Nanobody variants against a DUF6673 domain-containing protein

A phenylalanine on a helix of the target, the DUF6673 domain-containing protein from Ethanoligenens harbinense, lay among aromatic rings from the starting nanobody's CDR2 and CDR3 binding loops. All structures and binding changes here were computed, and none was measured.

Target sequence: MEINGVTLDLDLDDMDKAEQVQKVIEGMQSKIEQVKETDDYVTGGRKVCRIVNDCFNQIFGTGTSEKIFEGMKLTPHIDAFVALGDAIKEQKEQQNAHMQSVCHKYSPNRTERRARKK

Starting nanobody: QVQLVESGGGLVQAGGSLRLSCAASGSTFSGSSMGWYRQAPGKQRELVAAIFIYGLLIYADSVKGRFTISRDNAKNTVYLQMNSLKPGDTAVYYCNLFSFGDAGFDSYWGQGTQVTVSS

Computed backbone of the complex, before any changes:
């Protein structure tokens, strides 16, 4: 995936990467609960930017958030966070499509493949 | 499984108003955000406005003071009131729900509603 010209390697077929993502998701609930409805806009916004920074740094490595974000701009952080969710969903869909393709490969079309060329 | 149903798009003259609605069904809103993105031809999809966790309101600079996002929790519906519309607001507007559930990060999108602002 790419954010602000920075290429980020998200490959959930890699079990080490998948484990990193899972750990980040498991820790996210407690971080999100620290953002209070009574927080003012600046306090709440800064907490959200920090959550997003930590998320990207934990998944893609220390220093990643400094490469992709300019300071504590809230909108770019939210865009990136949603894009990460989109990317994770896409990986799950690609894995499902791969499994369907593998099943199709072991289905009736094997006879056509062998008959294509002598 | 989350389903998003959008409505309220259309053709409007510059300076006019539109109100978009997005009704969510399936999972609860707990631990999730809802918002509006837009995409004009040849451009990347951009955040317009969102209600993020615990009611934090987010607006793109280009729409501040003109657009208002609100939510009716009883109906699981988010609204975008668009006032003082400009030709530059012309785009397909998408509703998004972003969930932080135990099953991982999940982002859900509506099919989009066209907003066209004529000069």
């Amino acid at each position: 995936m790419e954010i602000n010209g920075v290429t980020l390697d998200l490959d959930l077929d890699d079990m080490d990467k998948a484990e990193q993502v899972q750990k980040v998701i498991e820790g996210m609930q407690s971080k999100i609960e620290q953002v209070k409805e009574t927080d003012d806009y600046v306090t709440g916004g800064r907490k959200v930017c920090r959550i997003v920074n930590d998320c990207f740094n934990q998944i893609f490595g220390t220093g990643t958030s400094e490469k992709i974000f300019e300071g504590m701009k809230l909108t770019p952080h939210i865009d990136a966070f949603v894009a990460l969710g989109d990317a994770i969903k896409e990986q799950k869909e690609q894995q499902n499509a791969h499994m369907q393709s593998v099943c199709h490969k072991y289905s009736p079309n094997r006879t056509e493949r062998r008959a294509r060329k002598k | 499984q989350v389903q998003l149903v959008e409505s309220g798009g259309g053709l409007v003259q510059a300076g006019g108003s539109l109100r978009l609605s997005c009704a969510a069904s399936g999972s609860t809103f707990s631990g999730s955000s809802m918002g509006w993105y837009r995409q004009a031809p040849g451009k990347q999809r951009e955040l317009v406005a969102a209600i993020f966790i615990y009611g934090l309101l987010i607006y793109a600079d280009s729409v501040k003071g003109r657009f208002t996002i609100s939510r009716d929790n009883a109906k699981n519906t988010v609204y975008l009131q668009m006032n003082s519309l400009k030709p530059g607001d012309t785009a397909v507007y998408y509703c998004n729900l972003f969930s932080f559930g135990d099953a991982g990060f999940d982002s859900y999108w509506g099919q989009g509603t066209q907003v066209t602002v004529s000069s």

Numbering ran sequentially along each chain, without an antibody scheme. That phenylalanine, target Phe81, met binder Phe52, Phe98, Phe100 and Phe105. It belonged to a hydrophobic target surface that included Ile25, Ile32, Val48 and Ile78, with Asp86, Lys89 and Lys92 offering polar contacts. The starting nanobody was the first baseline, the design to which mutations were applied.

The first variant tried F52K and Y108R; predicted binding dropped sharply. Binder Phe52 had rested against target Val48, Ile78 and Phe81, while binder Tyr108 only grazed target Lys89. The variant had no reliable pose. Putting a charge in a hydrophobic patch was a plausible cost, though the mutations were not tested separately.

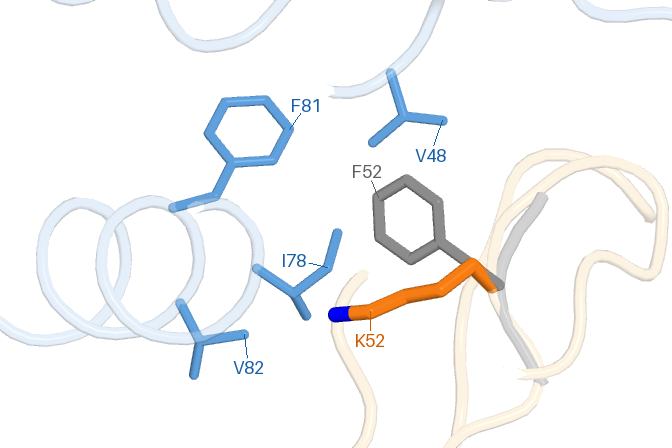
F52K laid onto the earlier pose, with the old side chain gray, the new one orange and target Val48, Ile78, Phe81 and Val82 blue. Here and below, any dashes link polar atoms that lie close in one sampled model; the description keeps to bonds found in a majority of the models.

The A103E, F105L, S107W variant was predicted to bind less tightly than the baseline. Binder Phe105 had reached widely across the target, including Ile25, Met28, Phe81 and Ile88, and binder Ser107 had hydrogen-bonded to target Asp86. Leucine may have underfilled the first site, or tryptophan crowded the second, but the new pose was too uncertain to tell.

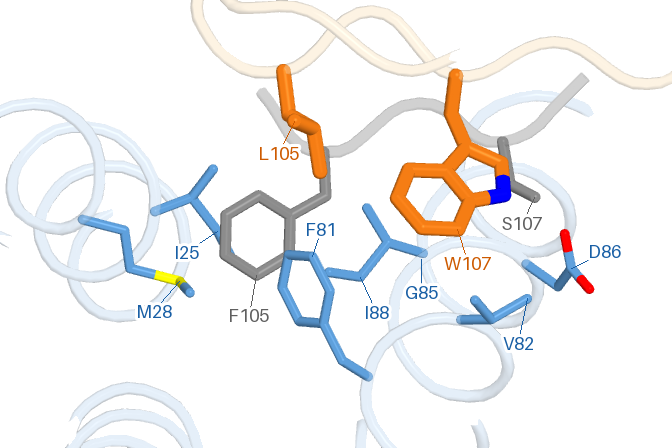
F105L and S107W with target Ile25, Met28, Phe81, Asp86 and Ile88.

With F52Y, Y54L and F100W, modelled binding suffered. Binder Phe52 and Phe100 had both touched target Phe81, where an added hydroxyl or a larger ring might have fitted poorly. Binder Tyr54 had lain along target Ile32, Glu33, Val35 and Glu37. No dependable pose showed what replaced these contacts.

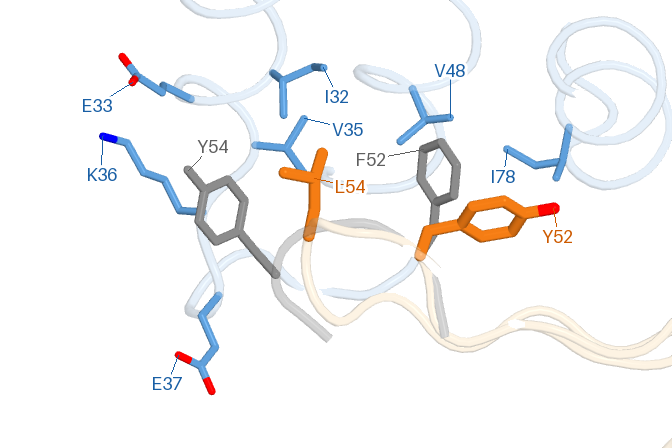
Y54L and F52Y laid onto the earlier pose, with target Ile32, Glu33, Val35, Val48 and Ile78.

Scoring I53F, Y54F and S107T suggested better binding. Binder Phe53 kept target Ile32 but left Val35, and binder Phe54 retained the tyrosine's contacts, so the hydroxyl seemed dispensable. Binder Thr107 preserved the hydrogen bonds to target Asp86 and Lys89 and now leaned on Gly85. Binder Phe100 also gained target Ile25 and Met28. Fuller nonpolar packing probably helped, and this variant became the baseline.

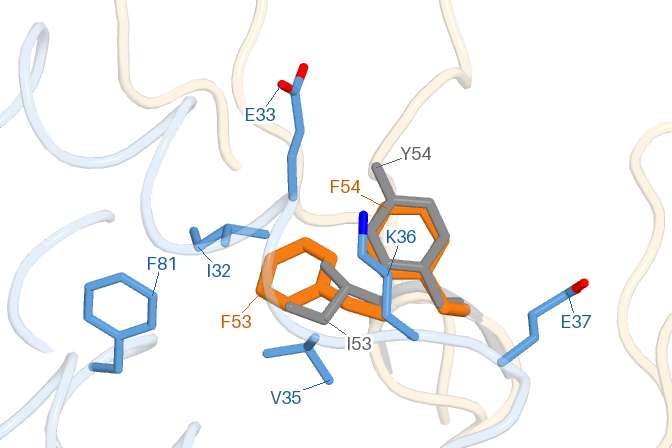
Y54F and I53F with target Ile32, Glu33, Val35, Glu37 and Phe81.

The next variant tried F54Q, I58M and T107Q; binding fell, per the model. Binder Ile58 had sat against target Leu74 and Ile78. Replacing it, the Phe54 ring and the compact Thr107 with flexible side chains may have loosened the fit, although the variant could not be placed with confidence.

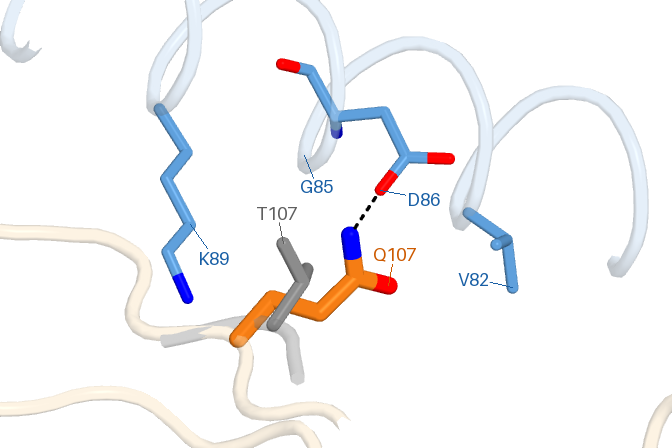
T107Q with target Val82, Gly85, Asp86 and Lys89.

The F54L, L56F, N96F variant was predicted to bind far more tightly than the baseline. Binder Leu56 had met only target Tyr41, whereas Phe56 also covered Val35, Gly44, Gly45 and Val48. Glycines leave a helix surface open, which plausibly suited a flat ring. Binder Phe53 gained target Val35 and Val48, binder Leu54 kept only target Glu33, and binder position 96 still just brushed target Val82. The contacts pointed to L56F without isolating it, and all three mutations were carried forward.

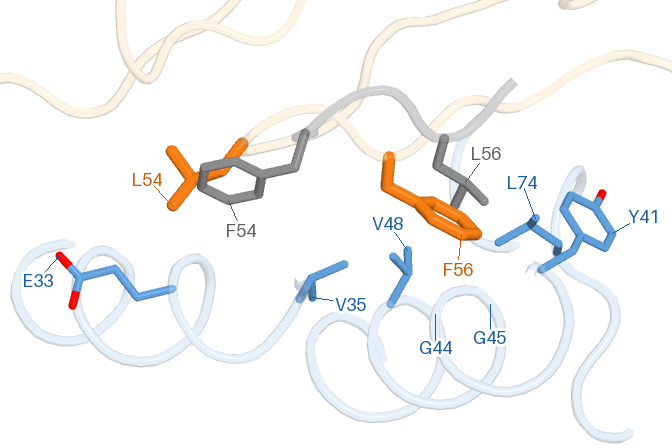
L56F and F54L with target Glu33, Val35, Tyr41, Gly44, Gly45 and Val48.

With F56A and F100Y, computed binding suffered badly. Binder Ala56 made no lasting contact with the target, and binder Tyr100 held target Ile32 but lost Ile25, Met28 and Phe81. Alanine was probably too short to replace the ring, and the tyrosine hydroxyl may have been unwelcome among nonpolar neighbours.

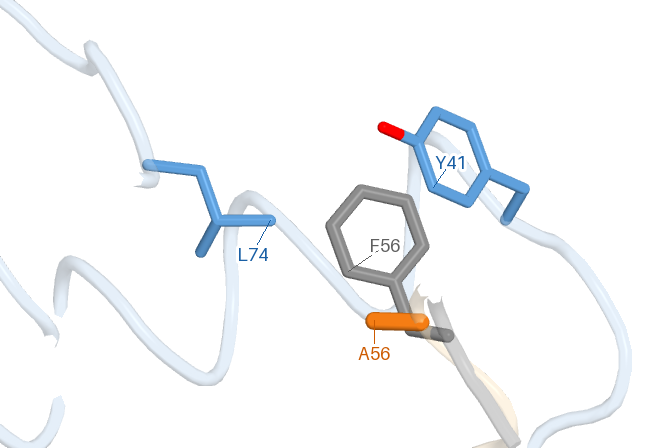
F56A with target Tyr41 and Leu74, the old binder laid onto the new pose.

Scoring F53W and F56I suggested much poorer binding. Binder Trp53 kept target Ile32, Val48, Ile51 and Phe81 but lost Val35. Binder Ile56 kept target Val35 and Gly44 while giving up Tyr41, Gly45 and Val48. Hydrophobicity alone seemed insufficient at position 56, though the bulkier tryptophan could have shared the blame.

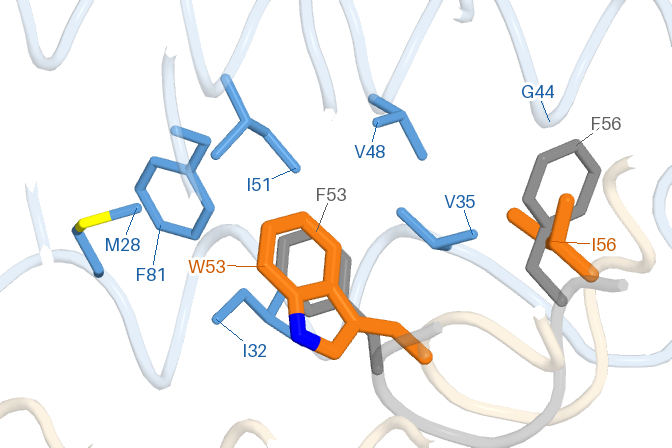
F53W and F56I with target Ile32, Val35, Gly44, Val48, Ile51 and Phe81.

Another variant tried I58L, F100L and F105Y; predicted binding dropped steeply. Binder Leu58 kept the same partners. Binder Leu100 lost target Ile25 and Phe81 and gained a backbone hydrogen bond to Gln29, while binder Phe52 also parted from target Phe81. Binder Tyr105 retained target Ile25, Phe81 and Gly85 and hydrogen-bonded to the Phe81 backbone. The new hydrogen bonds apparently did not repay the lost packing.

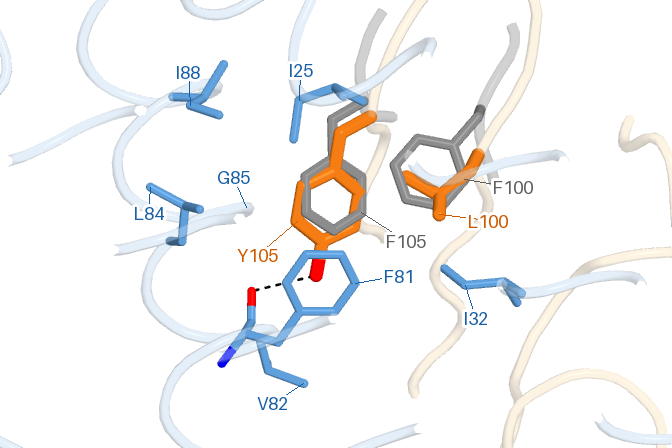
F105Y and F100L with target Ile25, Ile32, Phe81, Leu84 and Gly85.

The F53Y, G55V, I58V variant was expected to bind less tightly than the baseline. Binder Tyr53 touched target Ile32 and Glu33, abandoning Val35, Val48, Ile51 and Phe81, perhaps because its hydroxyl resisted burial. Binder Val55 settled against target Glu37 and binder Val58 added target Thr75, seemingly too little compensation.

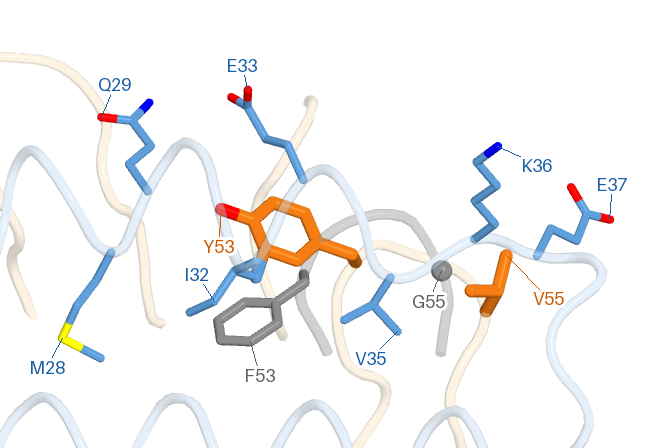
F53Y and G55V with target Ile32, Glu33, Val35, Lys36 and Glu37.

As for F56K and I58T, modelled binding suffered heavily. The mutations put a charge where binder Phe56 had covered the target patch around Gly44, and a hydroxyl where binder Ile58 had met target Leu74 and Ile78. Polar groups are costly to strip of water, but without a trustworthy pose that explanation remained an inference.

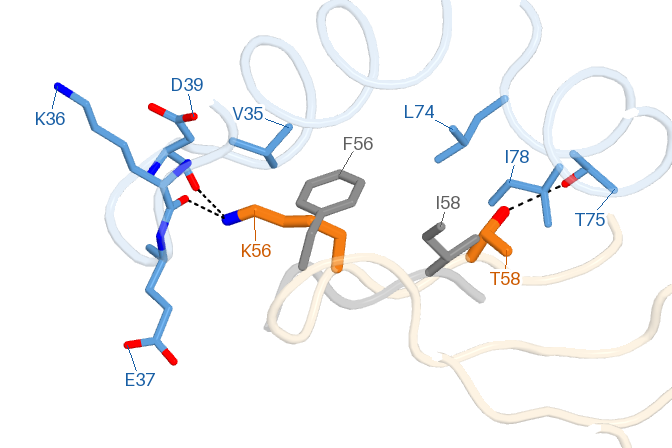
F56K and I58T with target Val35, Glu37, Leu74, Thr75 and Ile78.

Scoring F53Q, Y59T and F105S suggested far poorer binding. Binder Gln53 retained only target Ile32, and binder Ser105 only target Ile25. Binder position 59 had no stable target contact before or after. Binder Phe52 also lost target Phe81, and binder Phe100 lost target Ile25, so replacing the rings with polar groups appeared to unsettle their neighbours too.

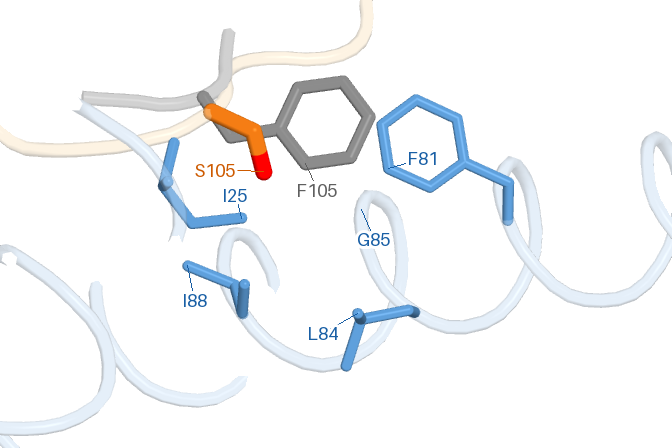
F105S with target Ile25, Phe81, Leu84, Gly85 and Ile88.

The next variant tried F52E, F56Y and F98V; binding plunged, per the model. Binder Phe52 and Phe98 had both pressed against target Phe81, so a carboxylate and a short valine probably covered it poorly. No convincing pose emerged, and the effect of the hydroxyl at binder position 56 stayed unresolved.

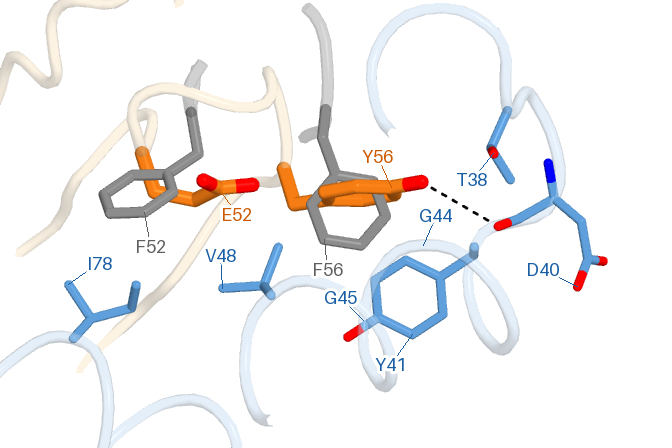
F56Y and F52E with target Tyr41, Gly44, Gly45, Val48 and Ile78.

The F100I, F105M variant was predicted to bind more tightly than the baseline. Binder Ile100 lost target Ile25 but kept Met28, Ile32 and, unlike the earlier leucine, Phe81. Binder Met105 held target Ile25, Phe81 and Gly85 and added Leu84 and Ile88, perhaps because a flexible chain followed the surface better than a ring. Binder Thr107 traded its earlier hydrogen bonds for ones to the backbone of target Val82 and Asp86, and binder Phe96 closed onto Val82. Binder Arg45 lost its salt bridge to target Asp86. Both mutations joined the baseline.

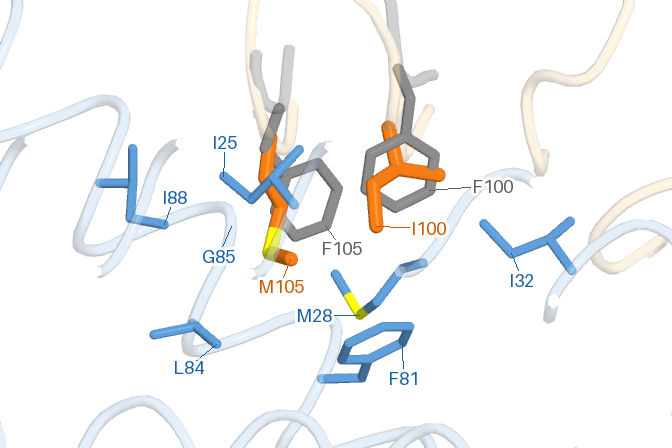
F105M and F100I with target Ile25, Met28, Ile32, Phe81, Leu84 and Ile88.

With G55A, D102G and A103G, computed binding was essentially unaffected. Binder positions 55 and 102 had only skimmed the target. Binder Gly103 lost the backbone hydrogen bond to target Lys92 and lay loosely near Gln22, Ile25 and Glu26. Gains elsewhere, including binder Phe52 against target Val82, may have offset that loss. The baseline was kept.

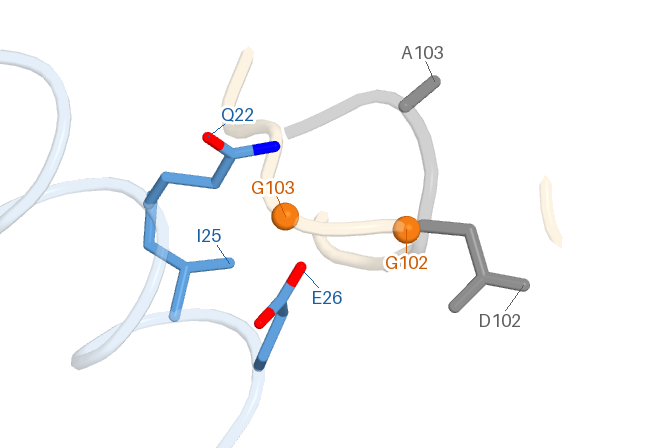
A103G and D102G with target Gln22, Ile25 and Glu26, the old binder laid onto the new pose.

Scoring L57T, D102G and A103G suggested poorer binding. Binder Thr57 grazed target Tyr41 as leucine had, and neither glycine held a steady contact. Binder Phe52 lost target Phe81 and binder Phe53 lost target Val48, although binder Thr107 regained its backbone bond to target Lys89. The previous variant shared both glycines, so L57T or the absence of G55A presumably made the difference, which those positions' own contacts did not explain.

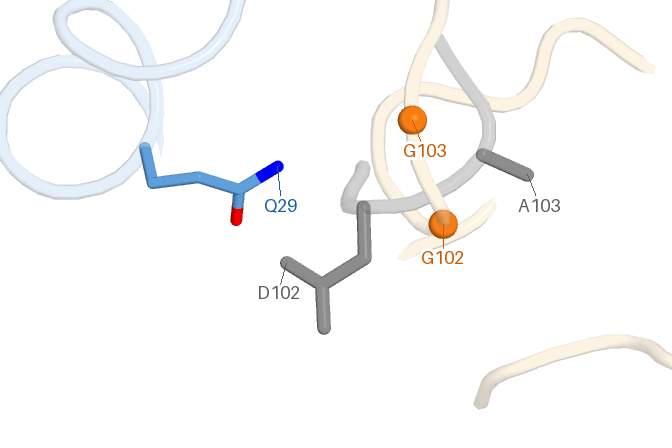
A103G and D102G with target Gln29.

The best design overall was the baseline reached with F100I and F105M. Relative to the start it carried I53F, Y54L, L56F, N96F, F100I, F105M and S107T, and it was predicted to bind far better, with a confidently modelled interface.

Final nanobody: QVQLVESGGGLVQAGGSLRLSCAASGSTFSGSSMGWYRQAPGKQRELVAAIFFLGFLIYADSVKGRFTISRDNAKNTVYLQMNSLKPGDTAVYYCFLFSIGDAGMDTYWGQGTQVTVSS

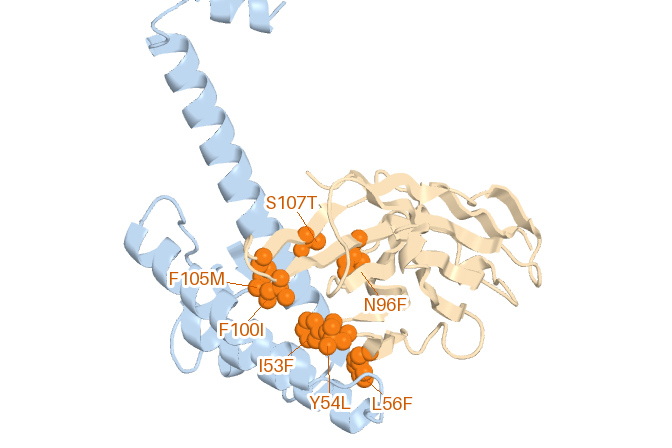
The whole final complex, with the target pale blue, the binder pale orange and the side chains that differ from the start as orange spheres.

The predictions favored broad nonpolar coverage of the helical surface around target Phe81. In the binder's CDR2, that meant phenylalanine at 52 against target Ile78 and Phe81, at 53 against target Ile32, Val48 and Ile51, and at 56 over target Tyr41, Gly44 and Gly45, supported by binder Ile58 on target Leu74 and Ile78. In CDR3, binder Phe98, Ile100 and Met105 all met target Phe81, and fit seemed to matter more than aromaticity at 100 and 105. Polar contacts complemented this core: binder Thr107 and Trp109 bonded to target Asp86, binder Tyr37 to target Asp79, and binder Asp106 to target Lys92.

Because mutations came in groups, each positional preference remained an inference. On the binder, the predictions favored avoiding charges at 52 and 56, smaller side chains at 56, polar groups at 53, 100 and 105 (even a tyrosine hydroxyl), and long or bulky residues at 107. Above all, they favored keeping the hydrophobic surface closely covered over trading that packing for extra hydrogen bonds.